# Substitutions in a minibinder against a DUF192 domain-containing protein

Target, a DUF192 domain-containing protein from Rhodobacterales: MQPLWIRMSGPIMRRLTAGARATAVCMMSVAAVVAAESASAQSGPDACQPDQVTLRGPWGQTQFTVEIADTVEERSAGLMHRPHMARGAGMLFVYEMPQRASFWMKNTLIPLDMLFVDATGTVRHIHHRAIPGDLTPIPGGDNVFAVLEINGGLAARYGISVGTELRHKVFSKTGAIWPC

Starting minibinder: DNSYEPDEEDFKEIVKLAQQGKYVEALKLFLEKLAEAGWIDPPPNVEEEDAEAAKKALEKIFKQNPKLYEKLKNQ

Folding the sequences together gives this model.
Amino acid sequence: MQPLWIRMSGPIMRRLTAGARATAVCMMSVAAVVAAESASAQSGPDACQPDQVTLRGPWGQTQFTVEIADTVEERSAGLMHRPHMARGAGMLFVYEMPQRASFWMKNTLIPLDMLFVDATGTVRHIHHRAIPGDLTPIPGGDNVFAVLEINGGLAARYGISVGTELRHKVFSKTGAIWPC
Amino acid sequence: DNSYEPDEEDFKEIVKLAQQGKYVEALKLFLEKLAEAGWIDPPPNVEEEDAEAAKKALEKIFKQNPKLYEKLKNQ
């Protein structure tokens, strides 16, 4: 029995390169006016873009660009066979209802941190640096509504801890602690 | 809350299967017992092509239960 790959041929696996460096000079006066307006306005994108999850806690705040895995097939495939993932990228696994969850690293080529999230968007358990290819089950506990997978080691680097709050539209039907 | 304490009789059979080189069968039995105890969903598919990864997973499982493994491997 072979795992079934689901190719995400969706619109964006765009490389997010740091913006065009060479264009800055002539636009600096216009950018200065926009920067003054932006300084008075809230910086950053809309709080609940479908491909963005924001995390907050006593450690600070950060954001990941995520693929959503919200079908049985997508959750089963996960990040299998990916040889790398950008530092700011991740996958948000979403269940239809809170449930007991476990994960494994079958066919996964990169180390991952797994953040197990309840229906409010609160992290209840973190598994750090899951080992590529490891078939040992990783229990996530009860009442798991979502799981955020990111590159292994980032949770420790950012100080992301249990009690961290996620913001994403998927939590709005389930009593989000951090609404959009 | 996330702790699982293996039943000695179940663990004995898992160790026996692993000693016989039946790594896929041993891991499937372990996962089945976790599911029966309510720790995971229905057992994931462990396929015959997974045998080397199953061996490594069992080694990790045995290291997580070292006193029980040492007792049972010498029987």
């Amino acid at each position: 029995m072979q795992p079934l790959w689901i190719r995400m041929s969706g619109p964006i696996m765009r490389r997010l390169t740091a913006g065009a460096r060479a264009t800055a000079v002539c636009m600096m006066s216009v950018a200065a006016v926009v920067a003054a307006e932006s300084a008075s306005a809230q910086s950053g994108p809309d709080a609940c873009q479908p491909d963005q999850v924001t995390l907050r806690g006593p450690w600070g705040q950060t954001q990941f660009t995520v693929e959503i895995a919200d079908t049985v097939e997508e959750r089963s495939a996960g990040l299998m066979h990916r040889p790398h993932m950008a530092r700011g990228a991740g996958m948000l696994f979403v269940y239809e209802m809170p449930q007991r969850a476990s994960f494994w690293m079958k066919n996964t080529l990169i180390p991952l941190d797994m953040l197990f999230v309840d229906a409010t968007g609160t992290v209840r358990h973190i598994h750090h640096r899951a080992i590529p290819g490891d078939l040992t089950p990783i229990p996530g506990g009860d009442n798991v509504f979502a799981v955020l997978e990111i590159n292994g080691g980032l949770a420790a680097r950012y100080g992301i801890s249990v009690g961290t709050e996620l913001r994403h539209k998927v939590f709005s039907k389930t009593g989000a602690i951090w609404p959009c | 809350d996330n702790s699982y304490e293996p039943d000695e009789e179940d663990f004995k059979e898992i160790v026996k299967l692993a000693q016989q080189g039946k790594y896929v069968e041993a891991l499937k039995l372990f996962l089945e017992k976790l599911a029966e105890a309510g720790w995971i969903d229905p057992p994931p598919n462990v396929e015959e092509e997974d045998a080397e990864a199953a061996k490594k997973a069992l080694e990790k499982i045995f290291k997580q239960n070292p006193k029980l493994y040492e007792k049972l491997k010498n029987q």

All structures and all effects of sequence changes were inferred from computational predictions rather than measured.

## Helix 3 and the N-terminal loop

Round 1 tested A53Y in helix 3 of the binder, where Ala53 rested against target Leu135. With this substitution engineered in, the binder was predicted to be a looser partner than its parent, the starting design. The variant could not be placed on the target with confidence. Alanine lets a helix approach a neighboring side chain closely, and there was probably too little room for a tyrosine ring. Ala53 was kept.

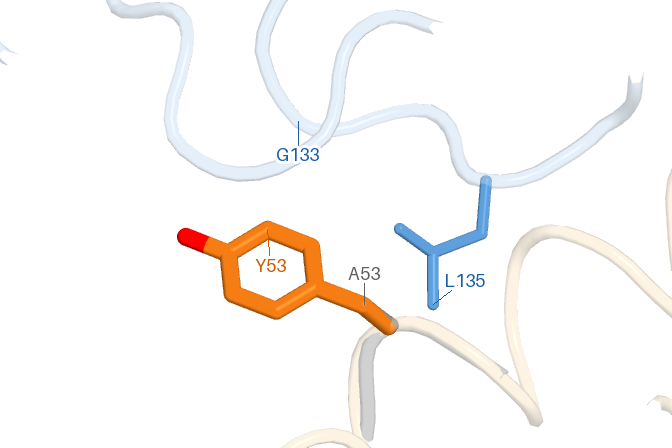
A53Y overlaid on the parent's pose, with the old side chain in gray, the new one in orange, and target Gly133 and Leu135 in blue. Throughout, dashed lines are the polar contacts of just the one model drawn; some don't hold up in repeat predictions, and the text doesn't count them.

Round 2 introduced N2T in the binder's N-terminal loop, where Asn2 grazed target His125, Pro139, Gly140 and Gly141. Incorporating it was predicted to leave affinity about the same. Thr2 settled against His125 and Pro139, but this firmer contact apparently offered no net advantage, and the parent was retained.

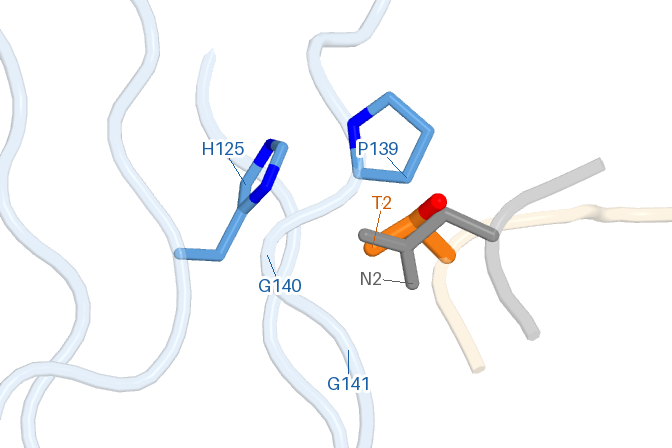
N2T beside target His125, Pro139, Gly140 and Gly141.

## Helix 2 and the central loop

Round 3 made W39D in the binder's central loop, which joins helices 2 and 3. Trp39 had only a glancing contact with target Arg100. As a variant of the parent, W39D was modelled as a roughly equally effective binder. Asp39 likewise only brushed Arg100, while the pose shifted and binder Asp41 lost its hydrogen bond to target Gln99. The tryptophan seemed to contribute little in this parent, which remained unchanged.

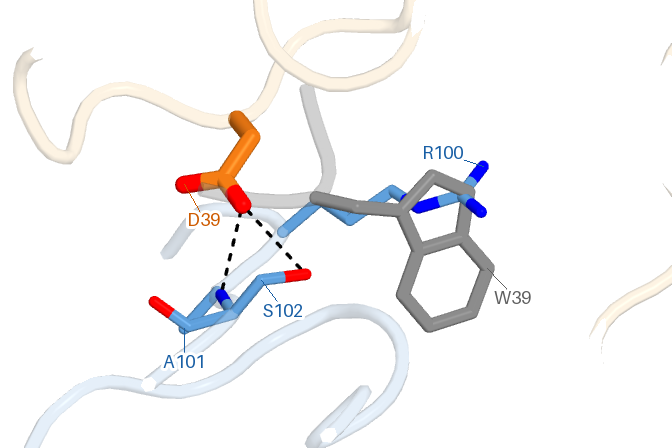
W39D near target Arg100, Ala101 and Ser102, with the parent overlaid on the new pose.

Round 4 tested D41F in the same loop, removing the aspartate that hydrogen-bonded to target Gln99. The target was predicted to find this variant a far tighter partner, and it became the parent. Phe41 made no consistent target contact in this model, but its neighbors rearranged. Binder Trp39 came to lie against target Ala101, and binder Ile40 exchanged its packing against target Ser102 for contact with Gln99 and a backbone-to-backbone hydrogen bond with Arg100. Binder Pro44 left target Trp104. The gain may therefore have been indirect, with the change from a charged to an aromatic side chain favoring a loop shape that fitted the target better.

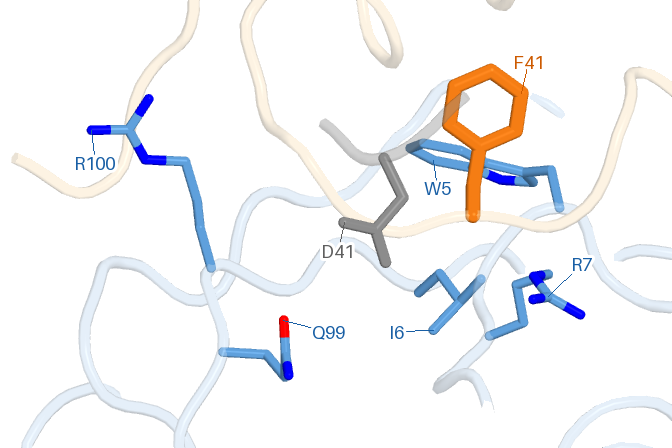
D41F with target Trp5, Ile6, Arg7, Gln99 and Arg100.

Round 5 added L34F to the new parent, at a helix 2 position where leucine lay against target Pro137. Incorporating it was predicted to reduce affinity sharply. Phe34 still met Pro137 and also reached target Ser102, but the pose shifted and binder Ala57 lost contact with target Thr136. The larger, more rigid ring probably displaced the binder from a better fit, so Leu34 stayed.

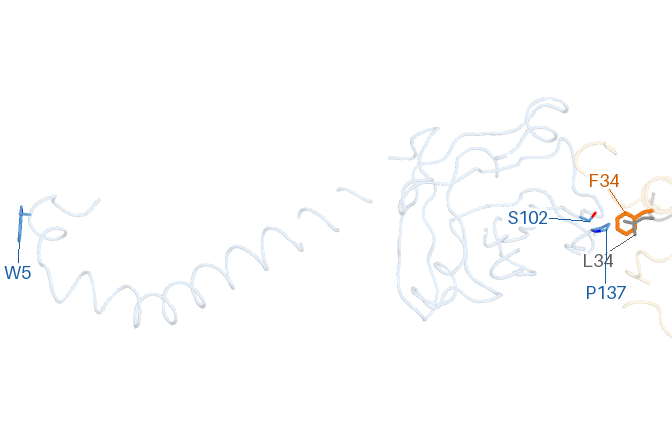
L34F with target Trp5, Ser102 and Pro137.

Round 6 examined E47I in the central loop, where Glu47 had no persistent contact with the target. This variant was computed to be a far weaker binder than the parent and was dropped. No reliable pose emerged, so contacts could not explain the loss. A hydrophobic, β-branched residue may have disfavored the loop conformation needed at the interface.

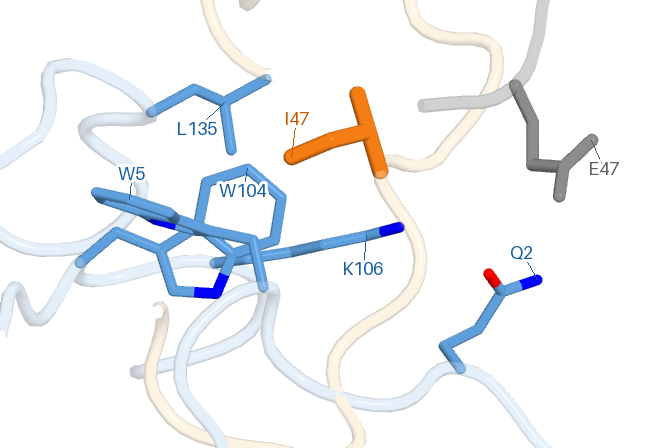
E47I overlaid on the parent's pose, with target Gln2, Trp5, Trp104, Lys106 and Leu135.

Round 7 tested W39E. In the parent carrying D41F, binder Trp39 lay across target Arg100, Ala101, Pro139 and Gly141. With glutamate engineered in, the binder was predicted to be a far looser partner, and it was set aside. In a shifted pose, Glu39 formed a salt bridge with target Arg100 and backbone hydrogen bonds with Ser102, while binder Pro42 and Pro44 met target Val72 and Trp104, respectively. However, binder Ala37 and Ile40 lost their backbone hydrogen bonds to Arg100, and Ile40 left target Gln99. The new charge pair apparently could not make up for losing the broad indole surface and the parent's loop arrangement.

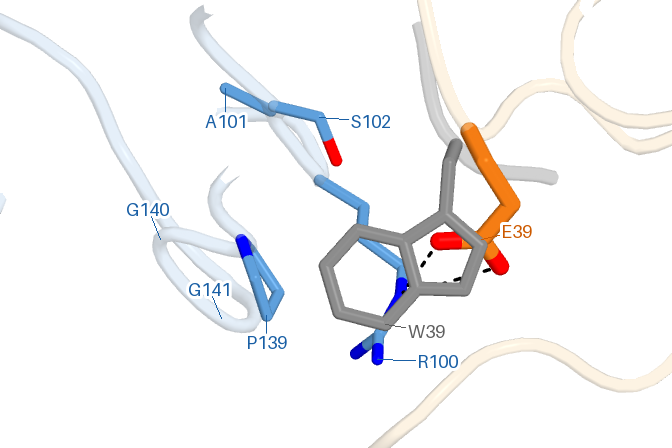
W39E with target Arg100, Ala101, Ser102, Pro139, Gly140 and Gly141.

## Helix 4 and the loops

Round 8 introduced P66K in binder helix 4, where Pro66 made no lasting contact with the target. Incorporating it was predicted to boost affinity, and it was carried forward with D41F in the new parent. Lys66 did not engage the target either, so contacts did not account for the gain. Lysine generally suits helices and solvent-exposed sites, and it may have helped the binder's own fold.

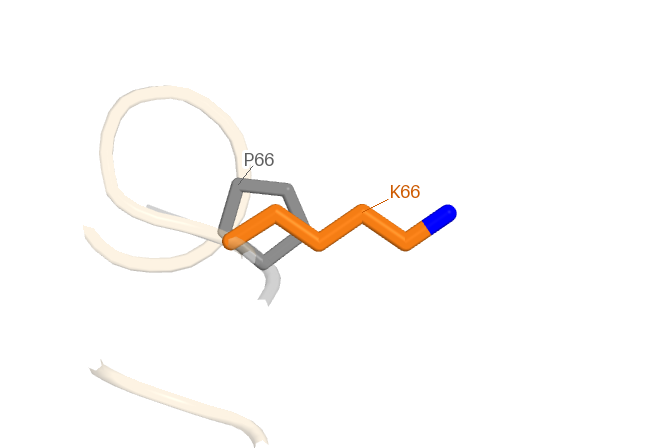
P66K, with no target residue near enough to be drawn.

Round 9 made E47D, shortening the loop glutamate that lacked a stable partner on the target. As a variant of the parent, E47D was predicted to bind about equally well, and it was not adopted. Asp47 also formed no regular target contact. Taken with E47I, this suggested that an acidic, or at least polar, side chain mattered more here than its exact length.

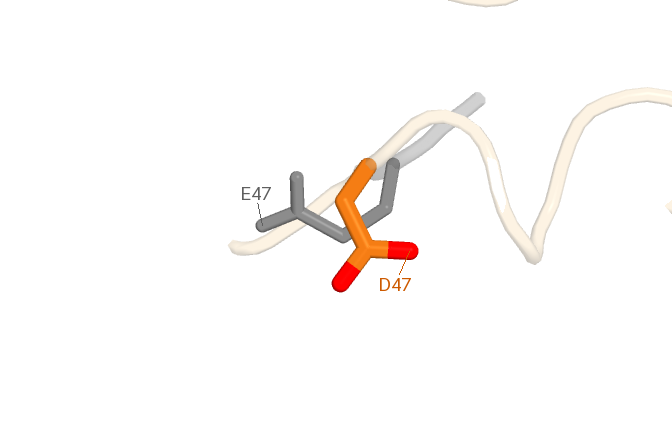
E47D, with no target residue within drawing distance.

Round 10 tested W39Y, placing a smaller aromatic residue where the binder's tryptophan covered target Arg100, Ala101, Pro139 and Gly141. The target was expected to find this variant a looser partner. Tyr39 kept the contacts with Arg100 and Ala101 and added Ser102, but no longer lay against Pro139 or Gly141. A single ring was probably too small to span both target segments, and Trp39 was retained.

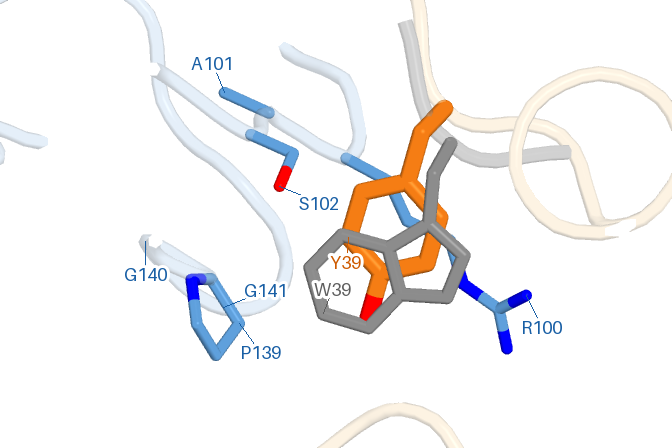
W39Y with target Arg100, Ala101, Ser102, Pro139, Gly140 and Gly141.

Round 11 introduced V46I in the central loop, where Val46 leaned on target Trp104. Incorporating it reduced the predicted affinity, so the parent stood. Ile46 still touched Trp104, and binder Pro42 gained contact with target Ser76. However, the salt bridge from binder Asp50 to target Lys106 disappeared, as did the hydrogen bond that binder Asn2 made to target His125 in this parent. Even one extra methylene group may have been enough to move these polar pairs out of alignment.

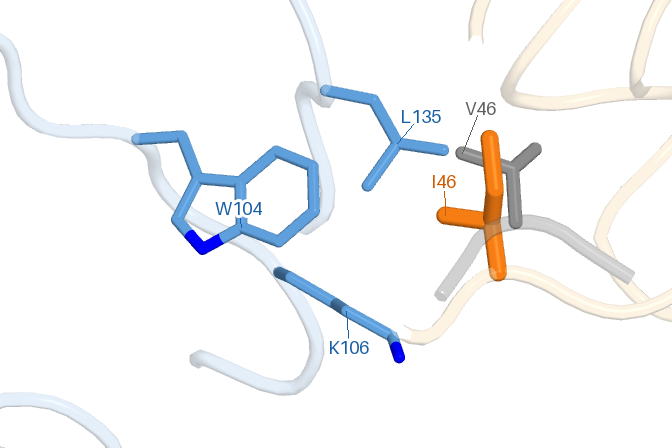
V46I with target Trp104, Lys106 and Leu135.

Round 12 examined S3Q in the N-terminal loop, where Ser3 only skimmed target Pro139. The variant was modelled as about as effective a binder as the parent and was not taken forward. Gln3 touched Pro139 just as lightly, and binder Asn2 lost contact with target Gly141. The longer polar side chain apparently found nothing useful at this edge of the site.

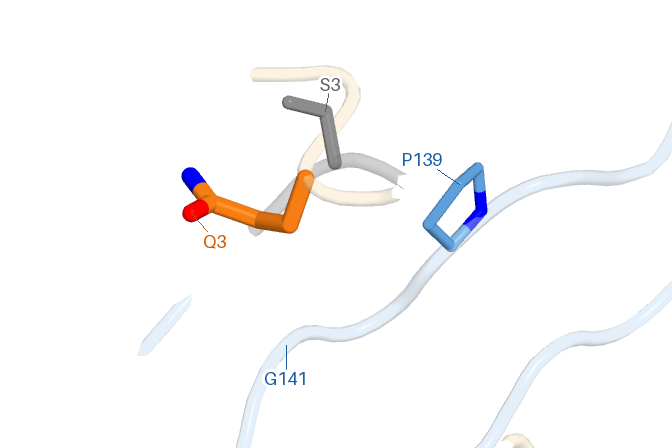
S3Q beside target Pro139 and Gly141.

## Helices 2 and 3 and the loop between them

Round 13 tested F30S in helix 2, where the ring of Phe30 sat against target Pro137. With serine engineered in, the binder was predicted to be a much looser partner. Ser30 made no sustained target contact, and binder Phe41 lost a contact with target Phe103 that was present in the current parent, although binder Ile40 gained one with target Tyr95. Aromatic rings pair well with proline, and a small polar residue probably left that surface poorly covered. Phe30 was kept.

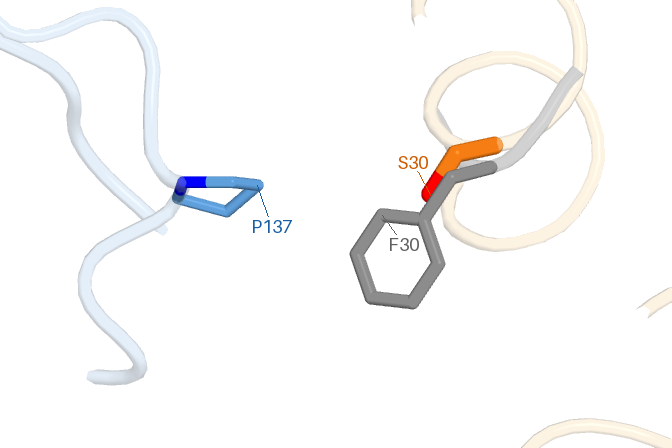
F30S beside target Pro137.

Round 14 applied W39E to the parent that now included P66K, again replacing the indole that spanned target Arg100, Ala101, Pro139 and Gly141. Incorporating it was predicted to reduce affinity, though less severely than in round 7, and it was not kept. Glu39 lay along Arg100, formed a salt bridge with it and hydrogen-bonded to target Ser102. These polar interactions again seemed a poor exchange for packing against Ala101, Pro139 and Gly141.

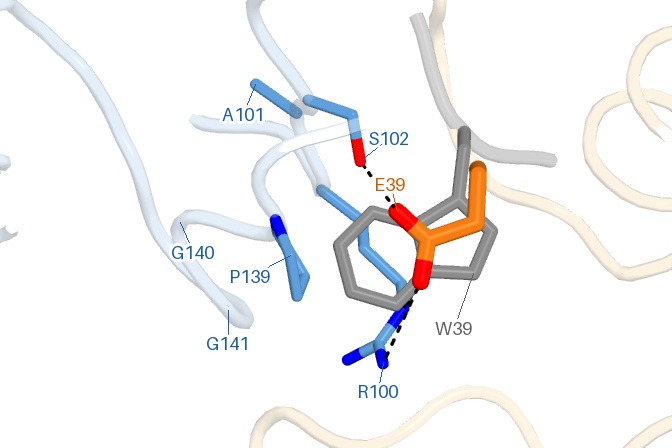
W39E among target Arg100, Ala101, Ser102, Pro139, Gly140 and Gly141.

Round 15 made N45L in the central loop, where Asn45 formed a backbone hydrogen bond to target Lys106. As a variant of the parent, N45L was computed to be a far weaker binder and was discarded. Leu45 preserved that bond, while binder Asn2 lost its hydrogen bond to target His125. This change hardly explained so large a decline. Asparagine can adopt turn conformations that leucine disfavors, so the cost may have arisen within the loop.

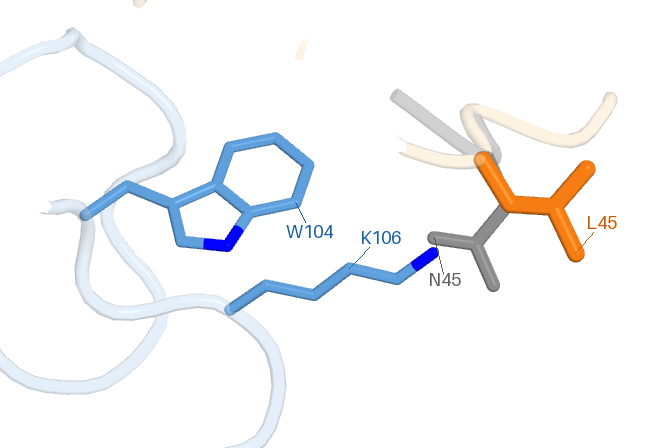
N45L with target Trp104 and Lys106.

Round 16 tested W39G, deleting the binder side chain that contacted target Arg100, Ala101, Pro139 and Gly141. The target was predicted to find this variant a looser partner, and the parent was retained. Gly39 made only marginal contact with Arg100 and Ala101, and binder Phe41 lost its packing against target Pro137. With the tyrosine and glutamate variants, this suggested that the indole had become valuable once D41F reorganized the loop, which would explain why W39D had been tolerated beforehand.

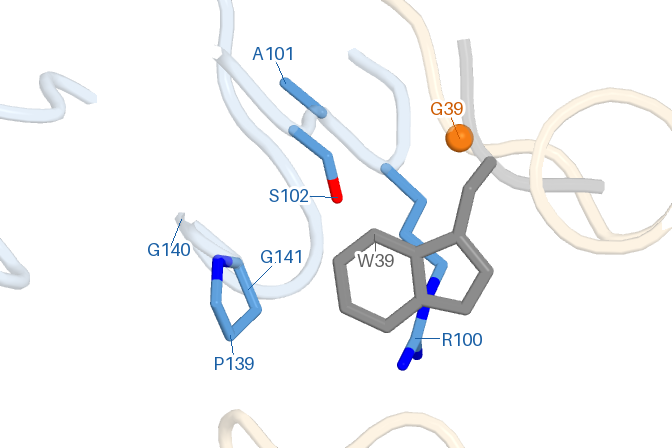
W39G with target Arg100, Ala101, Ser102, Pro139, Gly140 and Gly141.

Round 17 introduced A53W at the helix 3 alanine that abutted target Leu135. Incorporating it was predicted to reduce affinity greatly, and Ala53 stayed. As with A53Y, no dependable placement on the target was obtained. Both results pointed to a close approach between helix 3 and Leu135 that could not accommodate a large aromatic ring.

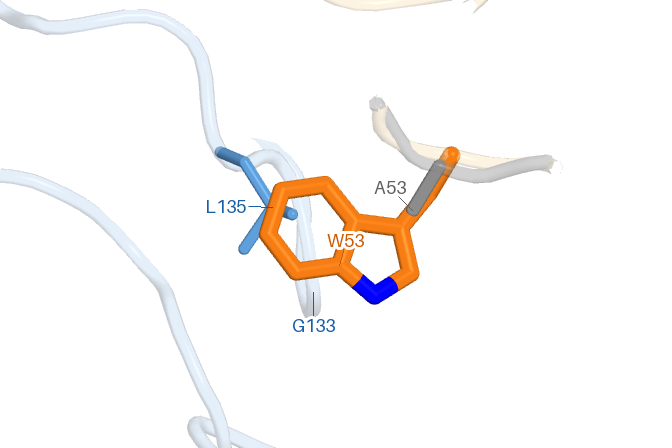
A53W overlaid on the parent's pose, with target Gly133 and Leu135.

Round 18 examined I61W farther along helix 3, where Ile61 lightly touched target Thr136 and Pro137. This variant was predicted to be a far weaker binder than the parent and was not adopted. Trp61 found no consistent target contact. Binder Leu31 separated from target Pro137 and binder Asn2 from target Gly141, while binder Pro43 and Pro44 met target Ser76 and Lys106, respectively. The bulky indole may have disturbed the packing between helices 2 and 3, altering the face they presented to the target.

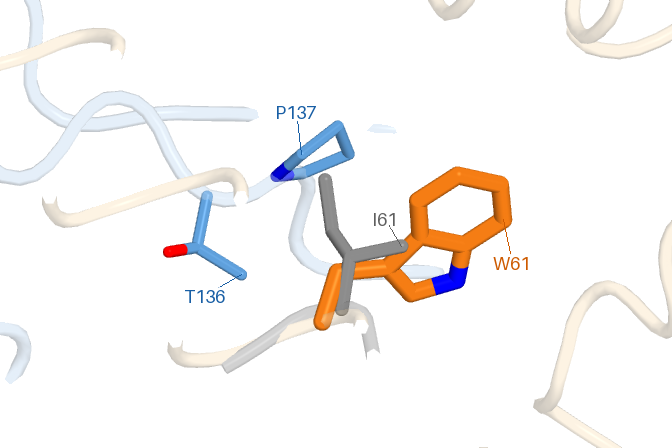
I61W with target Thr136 and Pro137.

## The interface as a whole

The best design carried D41F and P66K and was predicted to bind far better than the starting minibinder.

Final sequence: DNSYEPDEEDFKEIVKLAQQGKYVEALKLFLEKLAEAGWIFPPPNVEEEDAEAAKKALEKIFKQNKKLYEKLKNQ

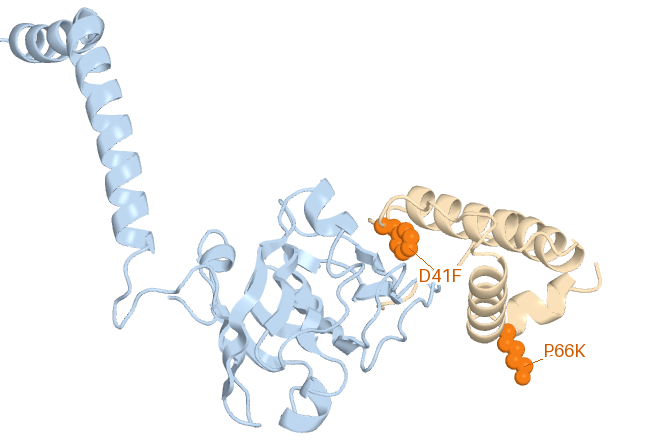
The final complex, with the target in pale blue, the binder in pale orange, and the side chains introduced by D41F and P66K as orange spheres.

The predictions favored a closely fitted nonpolar surface over the target loop from Leu135 to Pro137. Binder Leu27, Ala53 and Ala57 met Leu135, while binder Phe30, Leu31 and Leu34 gathered around Pro137. Among the residues compared, position 30 preferred an aromatic ring, position 34 leucine and position 53 the small alanine. Salt bridges from binder Asp50 to target Lys106 and from binder Lys60 to target Asp134 bordered this patch, although neither binder residue was substituted.

In the binder's central loop, the predictions favored tryptophan at 39, bridging target Arg100 and Ala101 to Pro139 and Gly141, together with phenylalanine at 41. In the final model, Phe41 lay against target Ser102, Phe103, Trp104 and Pro137, and the backbone of binder Ile40 paired with those of target Arg100 and Ser102. The rest of the loop did best with asparagine at 45, valine at 46 against target Trp104, and an acidic residue at 47. Away from the interface, lysine was preferred to proline at 66, while the substitutions at binder positions 2 and 3 made little difference.

The changes predicted to be worth avoiding were added bulk at binder positions 34, 46, 53 and 61, loss of the ring at 30, replacement of Trp39 once Phe41 was present, and hydrophobic residues at 45 and 47.